Substitutions in a nanobody against a bacterial response regulator domain

The target is a bacterial protein containing a response regulatory domain. The site spans a helical patch, an adjacent strand and the loop that follows it, and part of a second helix. The binder is a nanobody, numbered sequentially along its chain rather than by an antibody scheme. All structures and changes in binding described here are computed, not measured.

Target sequence: MAKVLFIDDRLDEVIRQWQSSGCASNHELLPLEPFDSIERTCQMVNTFEPDVILIGYGLGKPDITGADVIRSLHEGGYSGYIIANSGSGTEQFNRAGVEIDGTANRSPRDLQKVVNNLTERRREK

Starting nanobody: QVQLVESGGGSVQAGGSLRLSCAASGNISSIKFMGWFRQGPGKEREGVASIYTSLGFTYYTDSVKGRFTISQDNAKNTIYLQMNSLKPEDTAMYFCAGLRLAAALVYLPDLWDYWGRGTQVTVSS

Predicted complex (target, then binder):
Amino acid sequence: MAKVLFIDDRLDEVIRQWQSSGCASNHELLPLEPFDSIERTCQMVNTFEPDVILIGYGLGKPDITGADVIRSLHEGGYSGYIIANSGSGTEQFNRAGVEIDGTANRSPRDLQKVVNNLTERRREK
Amino acid sequence: QVQLVESGGGSVQAGGSLRLSCAASGNISSIKFMGWFRQGPGKEREGVASIYTSLGFTYYTDSVKGRFTISQDNAKNTIYLQMNSLKPEDTAMYFCAGLRLAAALVYLPDLWDYWGRGTQVTVSS
């Protein structure tokens, strides 16, 4: 059972992906449109305490990318997993110098696999 | 400003039904989720049900699943909570809430932006 924070400017697509993955029966979702302020996003992370953050690189705001969010989360001590949710998104994150634990590729099947696999890895630690 | 006005509370015997309404007015175009929270005597405020207004997806806390139904009428900017098979533990002040962020988790009241004044529901044995 995982707590999943899903940050994306296209919430209808994220919620459809979540529902189609079957994750809703065993996992909790907090879908989040990005704010103008990274600080508000960090407050939601501290309140929700996600096991997994799914995040896009382009967030529909000219001054905030997924990499900026990840960087602030790491500086704030976030210790969970971070998953890119884009078909081409890992390259942009790598160029921005932030680490990603996997990808969901905007695919319900990949989302299910990633969430289940990370839950198993957490249990083994 | 956003205003949320609840109605439909009252007293009922266990096993009975009530229907709550919440009308939203003002600058409501930014609201992504609407929902119901409750606060019983000596307890913290807890989520009951929420709805993603764009697609109509619903979430329920476990204690009300199968008994309560959240619904919406977007033409009237109103949500409803149909409460069936009421139990004494459902006794609480029920609050309507609105959220600009797309949050599916009803147990995170600190994240919700707008709140009604509440309507009392009392269920007697």

In the starting model, the nanobody's CDR2 loop covers the helical patch: Tyr52, Ser54, Leu55 and Phe57 meet the target's Asp12, Ile15, Arg16 and Gln19. Lys32 in CDR1 forms a salt bridge with the target's Glu33. In CDR3, Leu105 rests on the target's Leu30 and Phe48, and Leu111 on its Met44. Each mutant carries one substitution in the nanobody and is compared with the baseline, the best design up to that point.

Mutant 1. Ala102 to Trp replaces a CDR3 residue that only grazes the target's Leu32. With this substitution, the modelled complex seems more loosely bound. No reliable binding arrangement emerges, possibly because the large indole ring cannot fit where a methyl group sat.

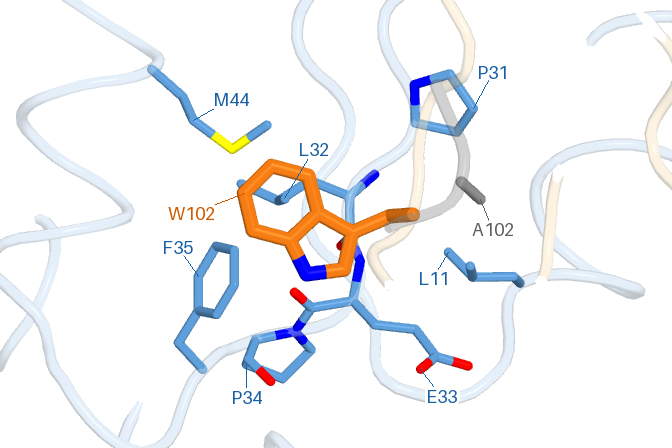
Ala102 to Trp, overlaid on the baseline pose near the target's Leu32 and Glu33, with the old side chain gray, the new one orange and target residues blue. Throughout, dashed lines are the polar contacts of just the one model drawn; a bond that most other predictions lack is treated as absent in the text.

Mutant 2. Leu101 to Tyr alters a CDR3 residue in marginal contact with the target's Glu33. The predicted effect on binding is probably neutral. The new ring lies against the target's Phe35, but this aromatic contact apparently adds little, and the baseline keeps Leu101.

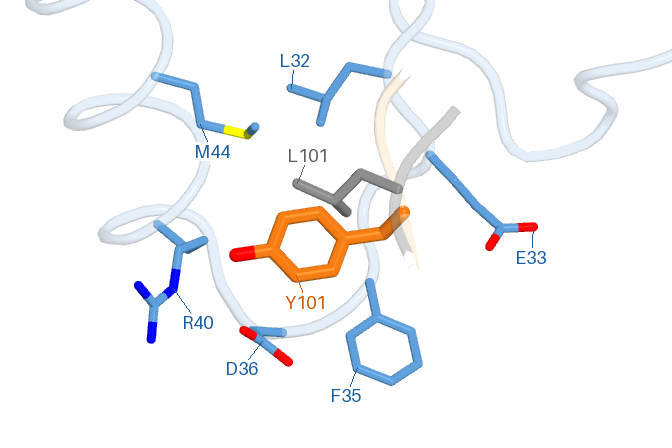
Leu101 to Tyr, with the target's Glu33 and Phe35.

Mutant 3. Leu55 to His changes a CDR2 residue that rests against the target's Asp12 and Arg16. When it is introduced into the baseline, predicted binding is weakened. The mutant has no dependable placement on the target. Although both neighbours are charged, their side chains also contain nonpolar carbons, which leucine may cover better than a polar ring does.

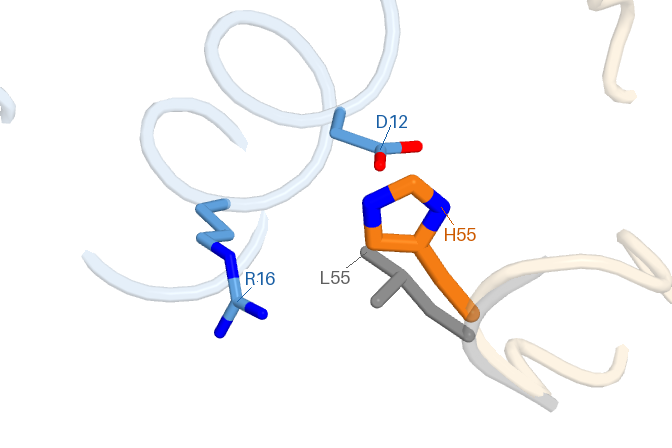
Leu55 to His, overlaid on the baseline pose beside the target's Asp12 and Arg16.

Mutant 4. Tyr107 to Arg replaces a CDR3 residue that brushes the target's Glu28. The modelled grip on the target loosens greatly. A salt bridge to Glu28 is chemically plausible, but the mutant cannot be positioned with confidence. So slight an original contact does not explain so large a loss; the tyrosine may help to shape CDR3.

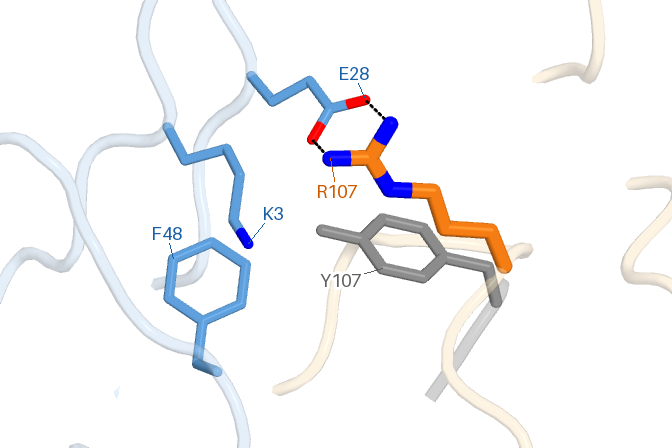
Tyr107 to Arg, with the target's Lys3, Glu28 and Phe48.

Mutant 5. Tyr52 to Leu affects a CDR2 residue that hydrogen-bonds to the target's Asp12 and lies against both Asp12 and Ile15. When it is applied, contact with the target is expected to weaken. The mutant's position is uncertain. Leucine has neither the hydroxyl nor the flat ring, so it probably gives up the hydrogen bond along with some packing.

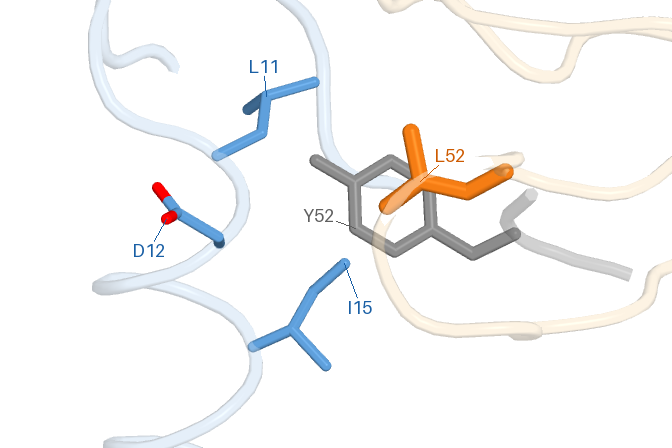
Tyr52 to Leu, with the target's Leu11, Asp12 and Ile15.

Mutant 6. Ser54 to Glu replaces the other CDR2 residue that hydrogen-bonds to the target's Asp12. With this substitution, the predicted complex seems less tightly bound, and it has no well-defined arrangement. The likely reason is that a small hydrogen-bond donor gives way to a longer, negative side chain that repels the aspartate.

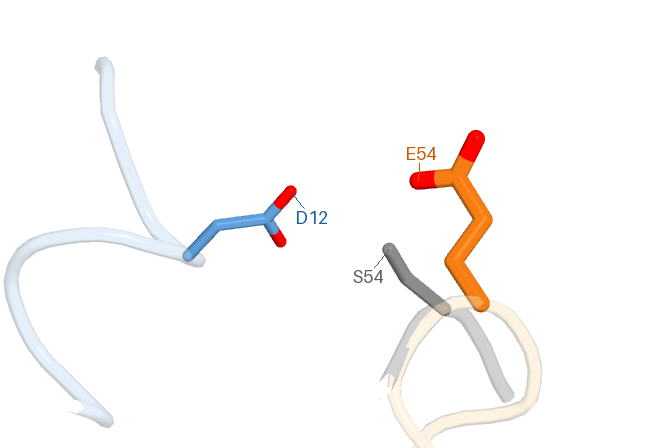
Ser54 to Glu, with the target's Asp12.

Mutant 7. Phe57 to Val changes a CDR2 residue that lies on the target's Ile15 and Gln19. The prediction is a probable impairment of binding. No trustworthy set of contacts is obtained. Valine is hydrophobic but short and branched close to the backbone, so it may not reach the target's helix.

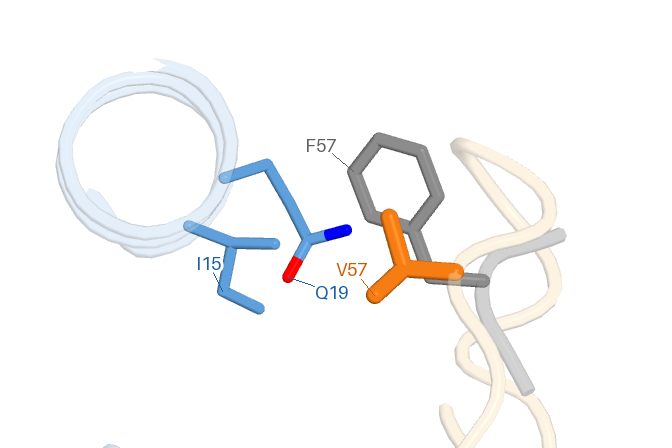
Phe57 to Val, with the target's Ile15 and Gln19.

Mutant 8. Tyr107 to Lys returns to the CDR3 residue at the edge of the target's Glu28. When it is introduced into the baseline, modelled binding is weakened, though less severely than with arginine. The placement is again unreliable. Both results suggest that a flexible positive side chain is a poor replacement for this ring, despite the nearby acid.

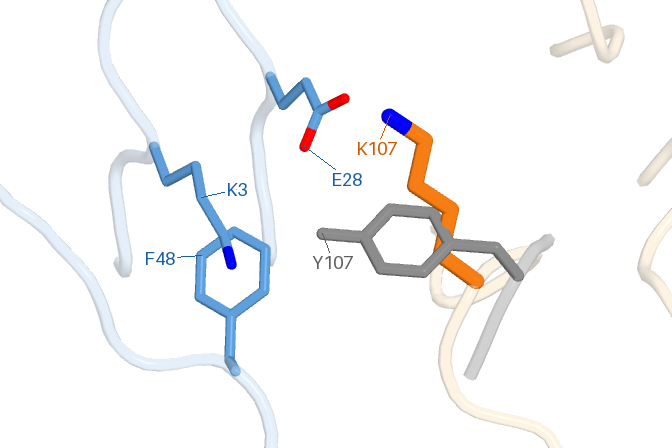
Tyr107 to Lys, overlaid on the baseline pose near the target's Lys3, Glu28 and Phe48.

Mutant 9. Ala103 to Met lengthens a CDR3 residue that lightly touches the target's Leu30 and Pro31. The predicted grip on the target loosens, and no convincing binding arrangement remains. Methionine suits these nonpolar neighbours chemically, so the difficulty is more likely a lack of room between the loop and the target's strand.

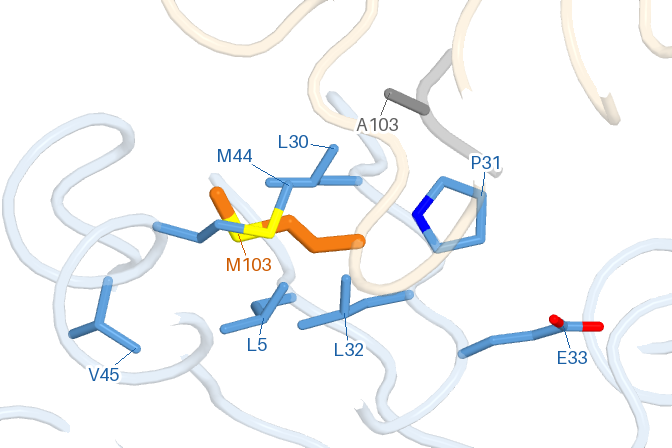
Ala103 to Met, overlaid on the baseline pose near the target's Leu30, Pro31, Leu32 and Met44.

Mutant 10. Leu55 to Ser shortens the CDR2 residue that lies against the target's Asp12 and Arg16. When it is applied, contact with the target is predicted to weaken. The mutant does not settle into a clear position. Together with the histidine result, this suggests that the position needs nonpolar bulk more than hydrogen-bonding capacity.

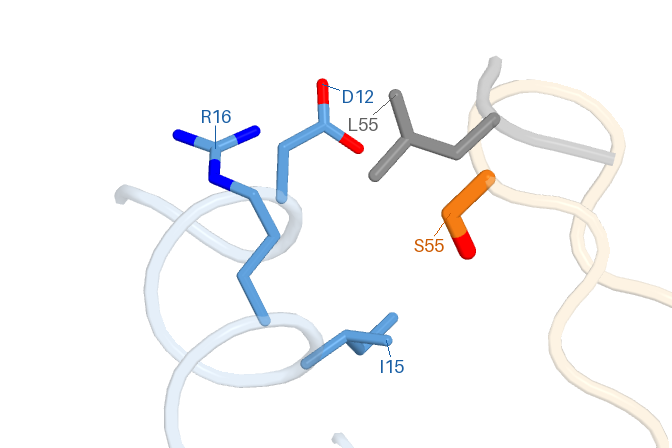
Leu55 to Ser, with the target's Asp12, Ile15 and Arg16.

Mutant 11. Ala104 to Tyr enlarges another CDR3 residue in faint contact with the target's Leu30 and Pro31. With this substitution, the modelled complex seems more loosely bound. Its contacts cannot be assigned reliably, but crowding is a plausible cause, as at the two preceding alanines. The starting design remains the baseline.

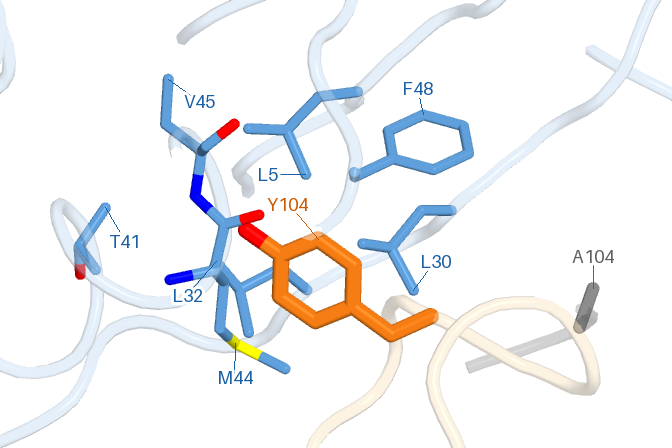
Ala104 to Tyr, overlaid on the baseline pose near the target's Leu30, Leu32, Met44 and Phe48.

Mutant 12. Leu101 to Arg revisits the CDR3 residue that just reaches the target's Glu33. The prediction is a probable improvement in binding, and this mutant becomes the baseline. Arg101 hydrogen-bonds to the backbone of the target's Glu33 and Pro34 and lies against Glu33 and Phe35. Elsewhere, the nanobody's Ala102 gains two hydrogen bonds to Glu33 through its backbone, and its Tyr59 gains one to the backbone of the target's Leu29. Leu105 loses contact with the target's Phe48, and Leu111 with Met44. Arginine's long reach and multiple donors probably anchor CDR3 to the target's loop, outweighing the lost packing.

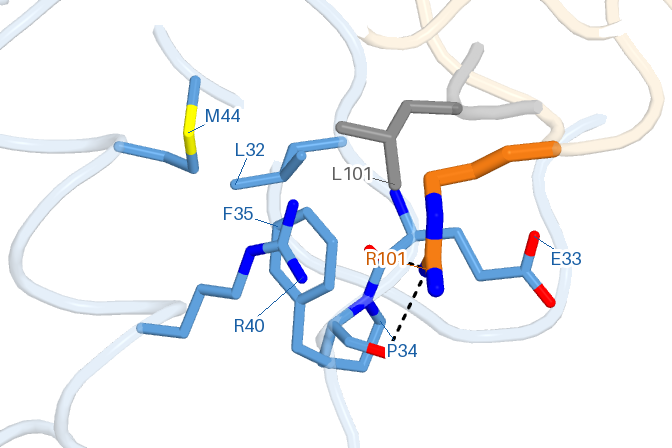
Leu101 to Arg, with the target's Glu33, Pro34 and Phe35.

Mutant 13. Ala104 to Arg replaces a residue that now rests on the target's Pro31 and shares a backbone-to-backbone hydrogen bond with it. When it is introduced into the baseline, predicted binding is greatly weakened. No credible placement is found. Backbone pairing requires a close approach, which a long, charged side chain in these nonpolar surroundings probably prevents.

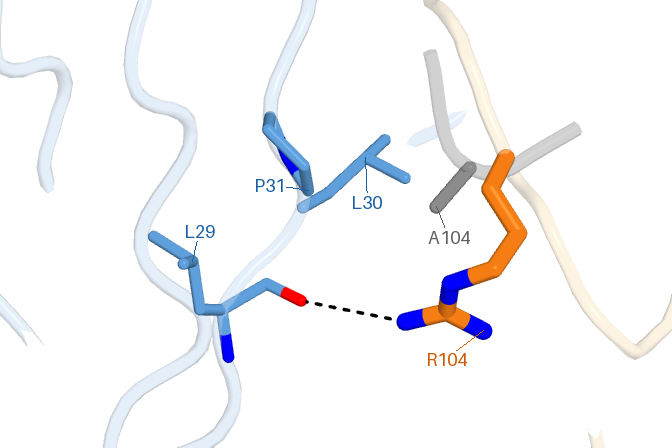
Ala104 to Arg, with the target's Leu29, Leu30 and Pro31.

Mutant 14. Ala104 to Gly removes the methyl group from the same residue beside the target's Pro31. The modelled grip neither tightens nor loosens appreciably, and the baseline keeps alanine. Gly104 makes no persistent contact with the target. However, the nanobody's Arg101 gains a salt bridge to the target's Glu33, and its Leu105 settles against the target's Thr47 and Phe48. These gains may offset the loss, and the position appears to tolerate shrinking far better than growing.

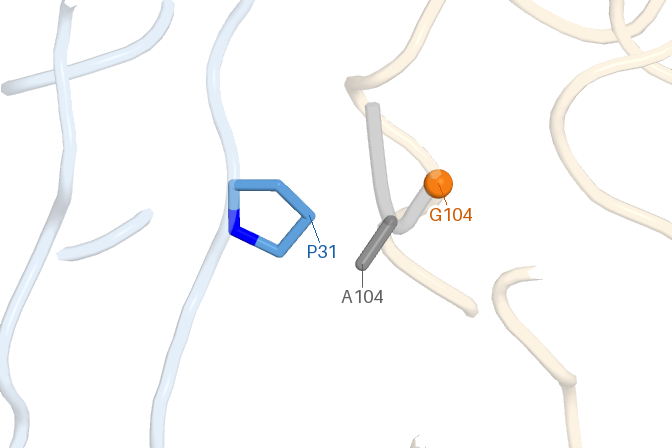
Ala104 to Gly, with the target's Pro31.

Mutant 15. Tyr59 to Arg changes a CDR2 residue that hydrogen-bonds to the backbone of the target's Leu29 and lies on Leu30. When it is applied, contact with the target is expected to weaken, so Tyr59 stays. Arg59 forms a salt bridge with the target's Glu28, while the nanobody's Phe57 picks up the target's Pro31 and its Leu105 regains Phe48. An exposed salt bridge competes with water and apparently does not repay the loss of tyrosine's hydrogen bond and packing.

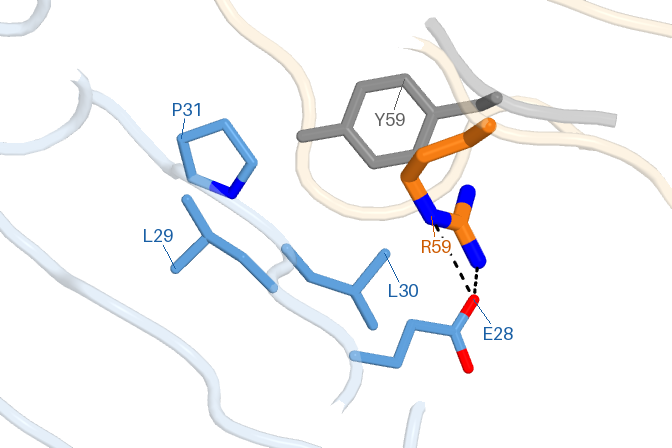
Tyr59 to Arg, with the target's Glu28, Leu29, Leu30 and Pro31.

Mutant 16. Phe57 to Leu replaces a CDR2 ring that, in the current baseline, lies against the target's Ile15 and Leu29. With this substitution, the predicted complex seems more tightly bound, and the mutant becomes the baseline. Leu57 rests on the target's Gln19 instead. That exchange does not by itself explain the gain. Leucine may provide reach that valine lacks while fitting more easily than phenylalanine, although valine was tested in an earlier baseline.

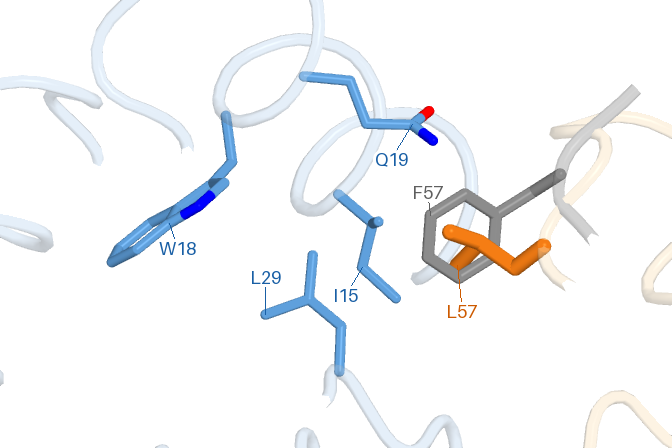
Phe57 to Leu, with the target's Ile15, Trp18, Gln19 and Leu29.

Mutant 17. Arg101 to Tyr replaces the CDR3 residue that hydrogen-bonds to the backbone of the target's Glu33 and Pro34 and lies against Glu33 and Phe35. The prediction is a probable impairment of binding, and Arg101 is retained. Tyr101 preserves the packing but makes neither hydrogen bond, and the nanobody's Tyr59 loses contact with the target's Pro31. Since tyrosine was also no better than leucine, arginine's advantage probably lies in its polar end.

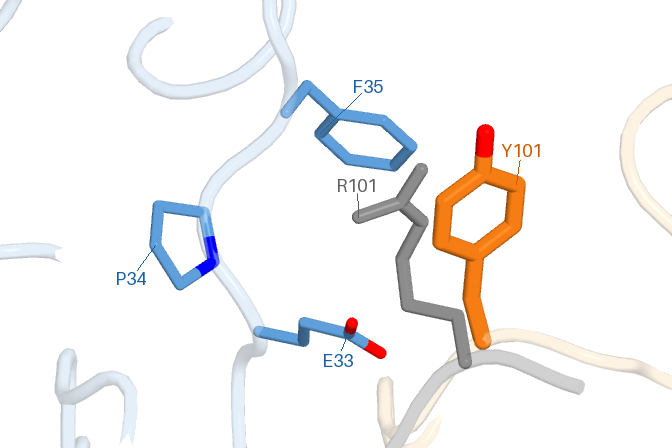
Arg101 to Tyr, with the target's Glu33, Pro34 and Phe35.

The best design overall is mutant 16, which carries Leu101 to Arg and Phe57 to Leu. It is predicted to bind far better than the starting nanobody, with moderate confidence in the modelled interface.

Final nanobody: QVQLVESGGGSVQAGGSLRLSCAASGNISSIKFMGWFRQGPGKEREGVASIYTSLGLTYYTDSVKGRFTISQDNAKNTIYLQMNSLKPEDTAMYFCAGLRRAAALVYLPDLWDYWGRGTQVTVSS

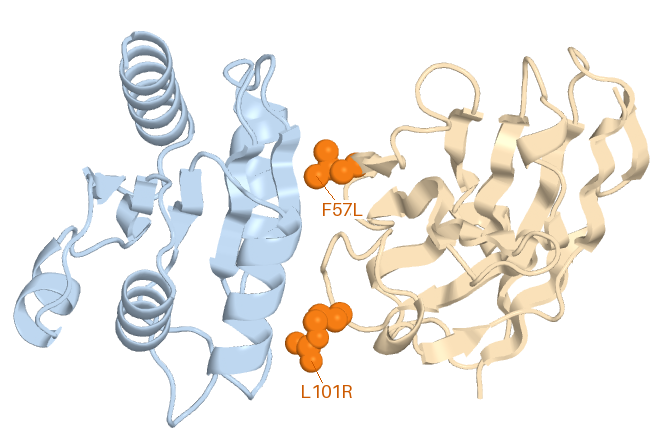
The final complex, with the target pale blue, the nanobody pale orange and the side chains that differ from the start as orange spheres.

Along the target's strand and loop, the predictions favor hydrogen bonds to the backbone. The nanobody's Arg101 bonds to the target's Glu33 and Pro34, Tyr59 to Leu29, and the main chains of Ala102 and Ala104 to Glu33 and Pro31, respectively. Small side chains at binder positions 102 to 104 appear to permit this close approach. Beside them, the nanobody's Leu105 and Leu108 cover the target's Met44 in the final model, though neither was varied.

At the helical patch, the predictions favor hydroxyl donors for the target's Asp12, supplied by the nanobody's Tyr52 and Ser54. They also favor leucine at binder positions 55 and 57, against the target's Ile15, Arg16 and Gln19. They argue against an acid at binder position 54, polar residues at 55, a side chain as short as valine at 57, added bulk at 102 to 104, and exchanging Tyr59 or Tyr107 for a positive residue near the target's Glu28.